Nanobody variants against a glutathione-dependent formaldehyde-activating enzyme

A loop tyrosine, set between a phenylalanine and a proline, marks the site examined here on the glutathione-dependent formaldehyde-activating enzyme of Pseudomonadota. Nonpolar strand residues, a short polar helix and the C-terminal tail complete the surface. All structures and effects on binding were computed rather than measured.

Target: MASETGNAGCLCGSVRLQIDGDPVAVTQCHCTDCQKSTGGGTVLVVMIPKSNLNIVKGSLKRYSKDADSTKSVTRCFCENCGTPLYSELEFYPSLYAVKSGVWDQDPKLEPGSAVWTSSAPEWHHVPSHLPQFPKART

Starting nanobody: QVQLVQSGGGLVQAGGSLRLSCAASVRVPSHIFMGWYRQAPGKQRELVADIFYNDGTYYADSGKGRFTISRDNAKNTVYLQMNRLKPEDTAVYYCHADDLGVRGDEAWGQGTQVTVSS

In silico complex, binder last:
């Protein structure tokens, strides 16, 4: 059911989310801020209307940093286990940028594009069928 | 290519109401969300409200509780109902449609002046 497929949270269970409905966009991001904040070579970012996401347990710790465009990005994570859950974006105040790995069940998301491919680590293969952008798509 | 044509606006006394309309030239695909921005003289353009494919909405704090965004899909039209208007609501209001940068394209309406007199 939609509510069961929308269950998400951090590794330790202290933060639980319910995410309903379809994403507005799905993007594979390779920027170095995403790599550092997740510890991986890429992150699949799922753009979700704030109206579709509810925190049903716990609260998130926040860390803000200006992006290259001087607009801030606030990364929200579990204080107890460190799981990065979503980002708040100054340039899209109505959306959360949710990290795809936080869903309990595979939501079967299909990426629409890859961004910051010029920063992708050499060991990581960017899917060749996606529209690719060396930096941000804007 | 979506083109956005705005109507409504004008001069109103504080406490009054206005409804802005924004008609899209074609049916807007579900992945595109629409909204309203405003820009007062000497200030940056700011979000007022967004509406999404499922009629979910977001309101900036400046208009929360006074403004309502809605959509009529049969007319490809989005509305902003503004009640209890204040002089600080004076601005040019812009309709906006966004595909989240899949092609980097955005669509903006032509702008409409809203002036709230004290």
């Amino acid at each position: 059911m939609a509510s069961e497929t929308g269950n998400a949270g951090c590794l330790c269970g202290s933060v639980r989310l319910q995410i309903d409905g379809d994403p507005v966009a799905v993007t594979q991001c390779h920027c170095t801020d995403c790599q550092k904040s997740t510890g991986g070579g890429t992150v699949l970012v799922v753009m979700i209307p704030k109206s579709n996401l509810n925190i049903v347990k716990g609260s998130l710790k926040r860390y803000s940093k200006d992006a290259d465009s001087t607009k801030s990005v606030t990364r929200c994570f579990c204080e107890n286990c460190g799981t990065p859950l979503y980002s708040e974006l100054e340039f899209y105040p109505s959306l959360y940028a949710v990290k795809s790995g936080v869903w309990d069940q595979d939501p079967k998301l299909e990426p629409g594009s890859a961004v910051w491919t010029s920063s992708a680590p050499e060991w990581h293969h960017v899917p060749s069928h996606l529209p690719q952008f060396p930096k941000a798509r804007t | 290519q979506v083109q956005l044509v705005q109507s409504g606006g004008g001069l109103v006394q504080a406490g009054g109401s206005l409804r802005l309309s924004c008609a899209a030239s074609v049916r807007v695909p579900s992945h595109i969300f629409m909204g309203w921005y405003r820009q007062a003289p000497g200030k940056q353009r700011e979000l007022v409200a967004d509406i999404f494919y499922n009629d979910g909405t977001y309101y900036a704090d400046s208009g929360k509780g006074r403004f309502t965004i809605s959509r009529d899909n049969a007319k490809n039209t989005v509305y902003l109902q503004m009640n209890r208007l204040k002089p600080e609501d004076t601005a040019v209001y812009y309709c906006h449609a966004d595909d989240l940068g899949v092609r980097g394209d955005e669509a903006w309406g032509q702008g409409t002046q809203v002036t709230v007199s004290s």

Both chains are numbered sequentially, without an antibody numbering scheme. Edits always refer to the nanobody, and the baseline is the best design reached at each point.

1. F33→V in CDR1 was paired with T57→K in CDR2. F33 had rested on target V24 and L95, while T57 grazed target S51. Predicted binding was far weaker. No reliable pose emerged, perhaps because valine could not fill the space of the ring.

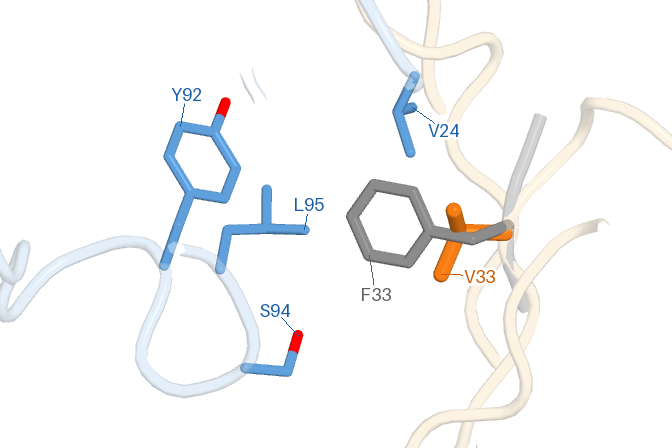
F33→V near target V24 and L95, with the old side chain gray, the new one orange and target residues blue. Dashes in these pictures mark polar contacts in a single prediction; a bond that most other predictions lack is treated as absent in the text.

2. H31→E altered a CDR1 residue that brushed target V24, and F52→I replaced a CDR2 ring lying against target V24, P49, S94 and L95. The pair was expected to hurt severely. The complex could not be modelled with confidence; losing the broad ring was a plausible cause, though the added charge may have contributed.

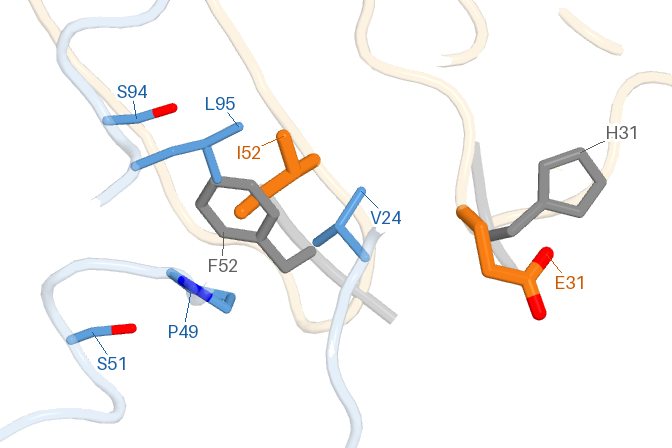
F52→I and H31→E near target V24, P49 and L95.

3. F52→L changed the same ring, while D98→N neutralized a CDR3 residue at the edge of target Y92. Predicted affinity was much lower. The pose was again uncertain, suggesting that hydrophobicity alone might not suffice at position 52.

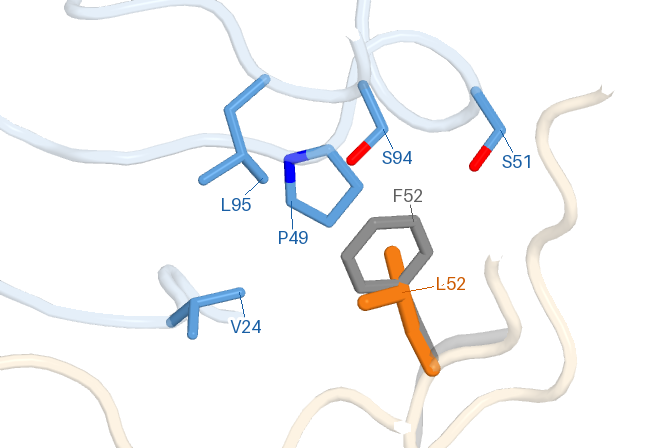
F52→L near target V24, P49 and L95.

4. L100→F and V102→Y both lay in CDR3. L100 had nestled among target V24, A25, M47, Y92 and L95, its backbone hydrogen-bonded to target R137, which V102 only skimmed. The variant was predicted to diminish binding. F100 touched R137 but lost that bond and the M47 contact, and Y102 found no lasting partner. A rigid ring probably fitted this hollow less well than leucine.

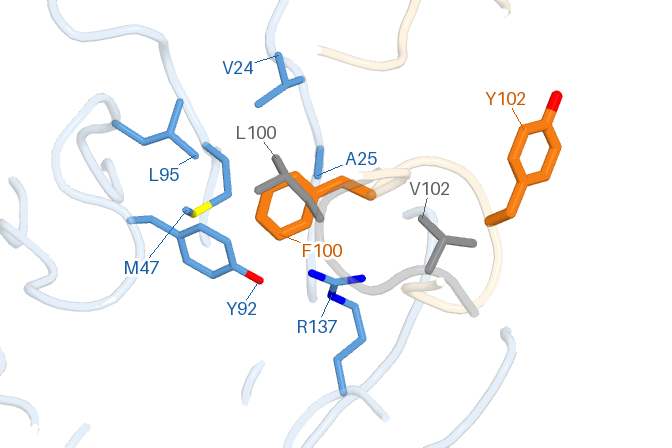
L100→F and V102→Y near target M47, Y92 and R137.

5. G101→L and R103→P changed a glycine whose backbone bonded to target R137 and an arginine without stable contacts. Predicted binding was stronger, and the variant became the baseline. L101 met target A25 and G112 and formed a backbone hydrogen bond to target S113, while P103 settled on target V115, F133 and A136. Nanobody D98, V102 and E106 engaged target Y92, F133 and R137, respectively, although nanobody Y53 and N54 lost hydrogen bonds to target N52. Together the edits probably buried more nonpolar surface and stiffened CDR3.

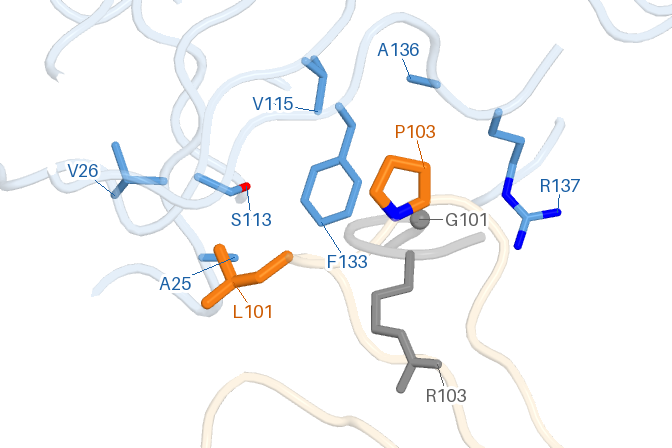
G101→L and R103→P near target A25, S113, V115 and F133.

6. D50→N and Y58→I addressed two CDR2 residues touching target S94. D50 was hydrogen-bonded to it, and Y58 also reached target K50. The edits were predicted to be very harmful. With no dependable pose, the loss of a strong hydrogen-bond acceptor could not be separated from the loss of a ring.

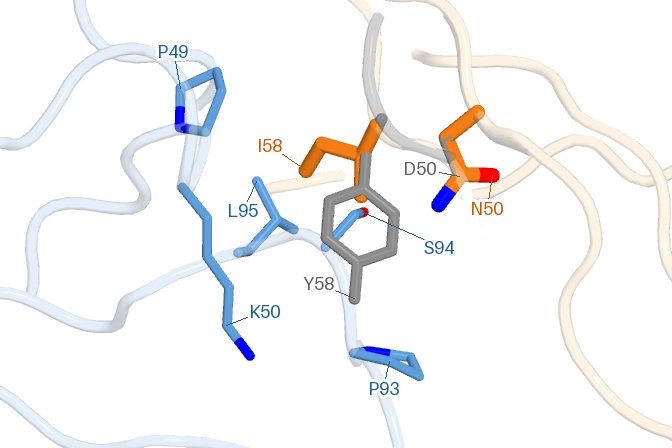
D50→N and Y58→I near target K50 and S94.

7. F52→W and L100→F enlarged two residues that shared target V24 and L95. Predicted affinity fell sharply. No convincing complex formed in the model, possibly because the bulkier side chains crowded the same patch.

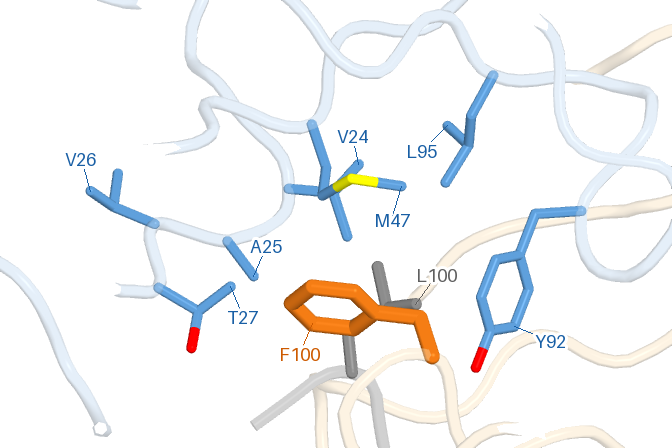
L100→F near target V24, M47, Y92 and L95.

8. D50→T removed the carboxylate bonded to target S94, and T57→N changed the slight contact with target S51. This variant was expected to hurt greatly. Its pose was unresolved, but a second setback involving D50 hinted that the serine hydroxyl favored a charged acceptor.

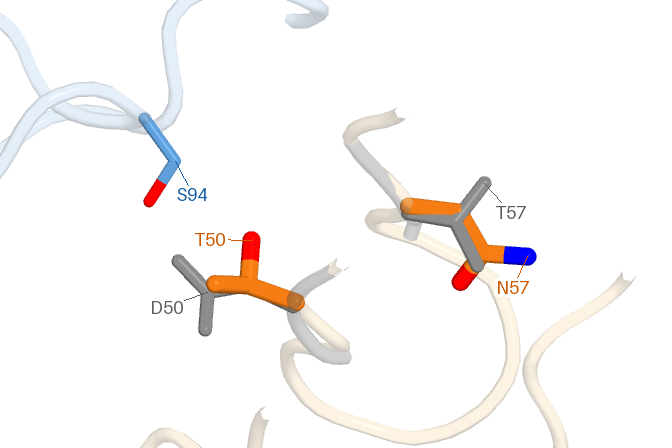
D50→T and T57→N near target S94.

9. Y58→M was combined with D98→W. Y58 had leaned on target K50 and S94; D98 by now made a hydrogen bond to target Y92 and a salt bridge to target R137. Much weaker binding was predicted. No pose was trustworthy, though tryptophan could not have preserved the salt bridge.

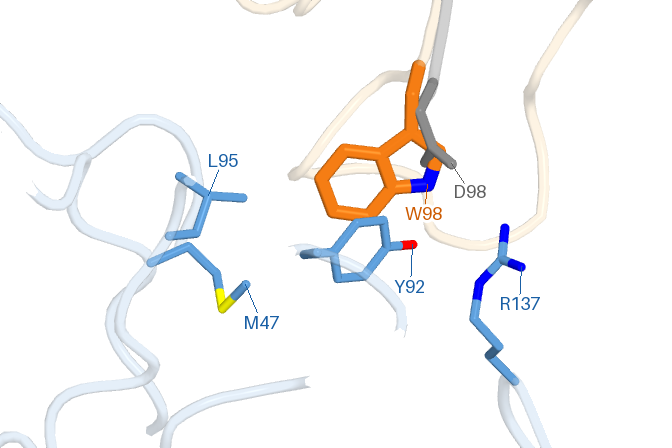
D98→W near target Y92 and R137.

10. F52→Y added a hydroxyl to the ring on target V24, P49, S94 and L95, and P103→L replaced the proline on target V115, F133 and A136. The pair was predicted to be harmful. Y52 hydrogen-bonded to S94 and kept its other contacts, but L103 made only glancing ones. Nanobody L100 left target M47 and L95, and nanobody D98 lost its bond to target Y92, suggesting that CDR3 had loosened.

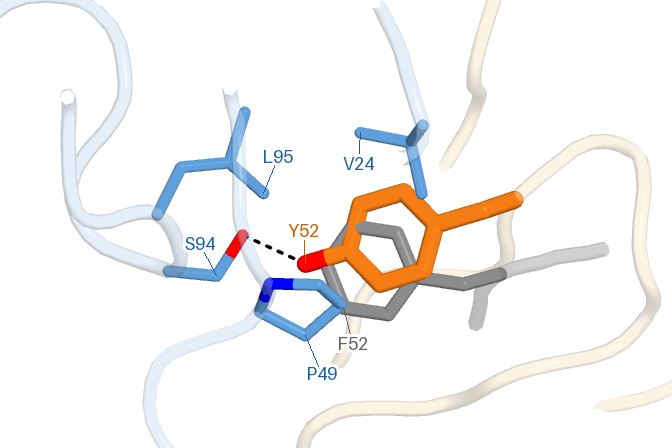
F52→Y near target V24, P49, S94 and L95.

11. G56→S altered a CDR2 glycine with no consistent contact, and V102→I lengthened the side chain on target F133. The edits were predicted to boost binding, and both entered the baseline. S56 lay against target P49 and hydrogen-bonded to target N52, while I102 stayed on F133. The small hydroxyl probably suited the polar helix, although isoleucine's extra carbon may also have helped.

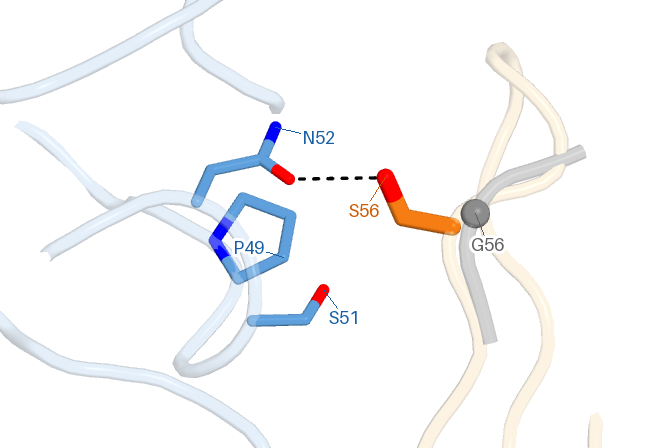
G56→S near target P49, S51 and N52.

12. Y53→L accompanied P103→L. Y53 had touched target D22 and V24 and bonded to the D22 backbone, while P103 covered target V115, F133 and A136. Predicted affinity was lower. The pose shifted, L53 lost steady contact, and L103 retained only A136. Nanobody N54 took over the bond to D22, apparently without replacing the packing of the tyrosine.

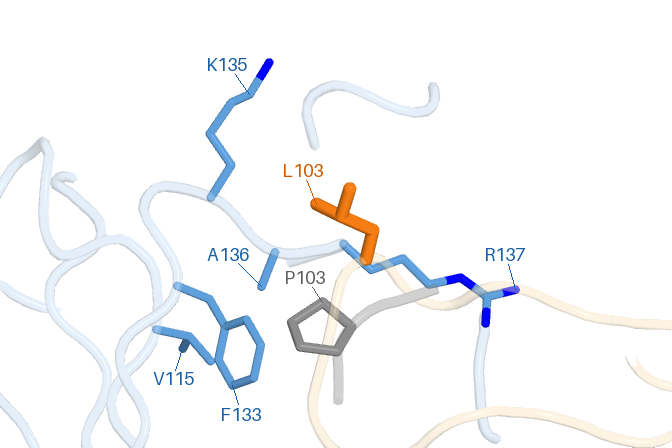
P103→L near target V115, F133 and A136.

13. N54→G removed a faint contact with target N52, and Y58→W enlarged the ring on target S94. A large drop in binding was predicted. G54 had no stable partner. W58 reached target P93 as well as S94, but nanobody D50 lost its packing on S94 and nanobody Y53 left target D22. Either the bulky indole or the flexible glycine may have unsettled CDR2.

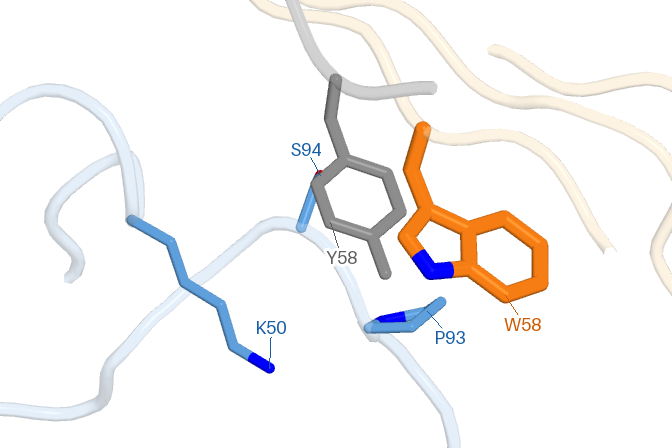
Y58→W near target K50, P93 and S94.

14. Y53→T and P103→I placed β-branched residues where tyrosine had met target D22 and V24, and proline target V115, F133 and A136. The variant was expected to hurt. T53 held no contact and I103 merely grazed target R137, while nanobody F33 and S56 left target L95 and P49, respectively. As in variant 12, the replacements seemed to lack tyrosine's reach and proline's compact shape.

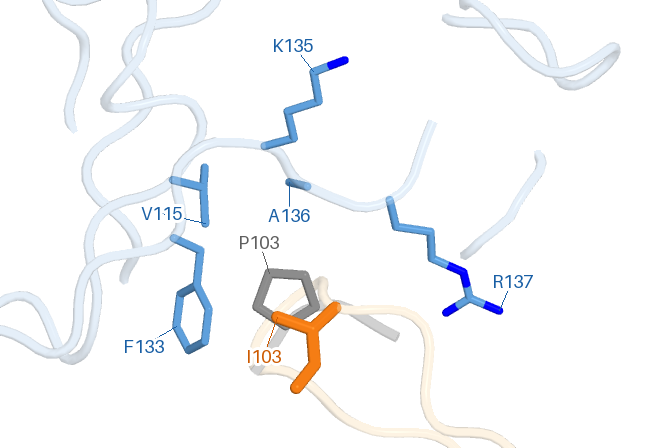
P103→I near target V115, F133, A136 and R137.

15. F33→E introduced a charge where the ring now touched target Y92 and L95, and L101→F changed the leucine on target A25 and G112. Predicted binding was markedly weaker. E33 barely reached target S94; F101 kept the leucine's packing but lost its backbone bond to target S113. A carboxylate was probably ill suited to the nonpolar patch around L95.

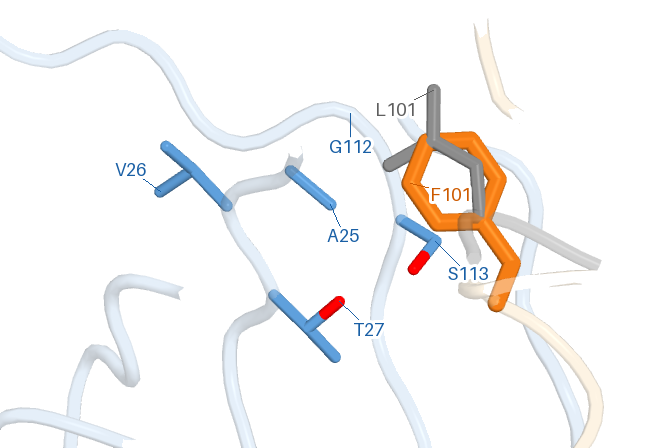
L101→F near target A25, G112 and S113.

16. D98→M replaced the partner of target Y92 and R137, and L100→M the leucine among target V24, A25, M47, Y92 and L95. Lower affinity was predicted. M98 lay on target F91 and Y92 without either polar interaction. M100 bonded to Y92 through its backbone but packed against only V24 and A25. The new nonpolar contact evidently did not offset these losses.

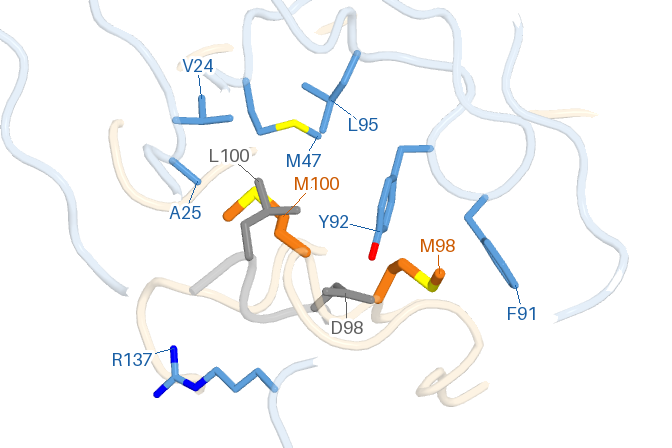
D98→M and L100→M near target M47, Y92 and R137.

17. S56→N changed the serine touching target P49 and N52, while L100→M revisited the same nonpolar hollow. The combination was predicted to diminish binding. This time M100 kept all of the leucine's contacts. N56 still bonded to N52 but left P49, and nanobody Y53 lost target D22 and V24, so the cost may have arisen in CDR2.

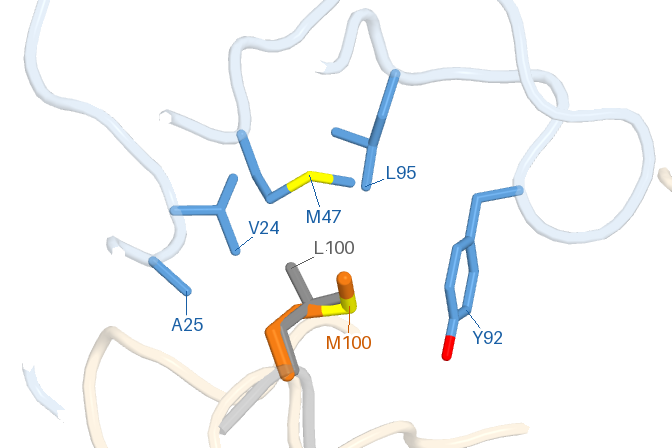
L100→M near target V24, M47, Y92 and L95.

18. Y58→Q removed the ring on target S94, and P103→Y replaced the proline on target V115, F133 and A136. Predicted affinity was far lower. No pose was modelled confidently, so contacts could not explain the result.

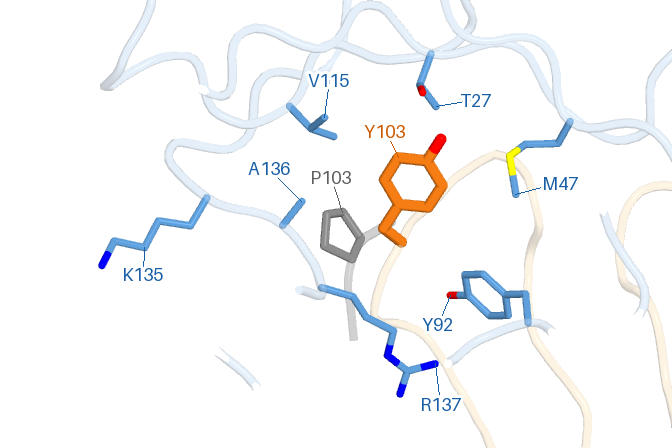
P103→Y near target V115, A136 and R137.

Variant 11 was the best design overall, carrying G56→S, G101→L, V102→I and R103→P. Its interface was modelled with confidence, and its predicted binding was far stronger than that of the starting nanobody.

Final nanobody: QVQLVQSGGGLVQAGGSLRLSCAASVRVPSHIFMGWYRQAPGKQRELVADIFYNDSTYYADSGKGRFTISRDNAKNTVYLQMNRLKPEDTAVYYCHADDLLIPGDEAWGQGTQVTVSS

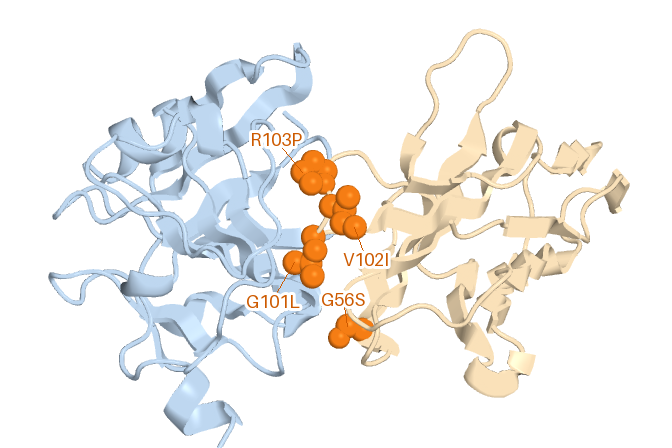
The final complex, with the target pale blue, the nanobody pale orange and side chains that differ from the start as orange spheres.

Because edits came in pairs, preferences at single positions remained inferences. The predictions favored covering the nonpolar patch around target V24, Y92 and L95 with phenylalanines at nanobody positions 33 and 52 and leucine at 100. They also favored extending CDR3, with leucine at 101 on target A25 and G112, an aliphatic residue at 102 on target F133, and proline at 103 on target V115, F133 and A136.

Around this core, the favored polar partners were nanobody D50 for target S94, Y53 for the target D22 backbone, S56 for target N52, and D98 and E106 for target R137, with nanobody Y58 resting beside target S94. The predictions argued against resizing the core side chains, placing a charge at 33, removing the aspartates at 50 and 98, or replacing Y53, Y58 or P103.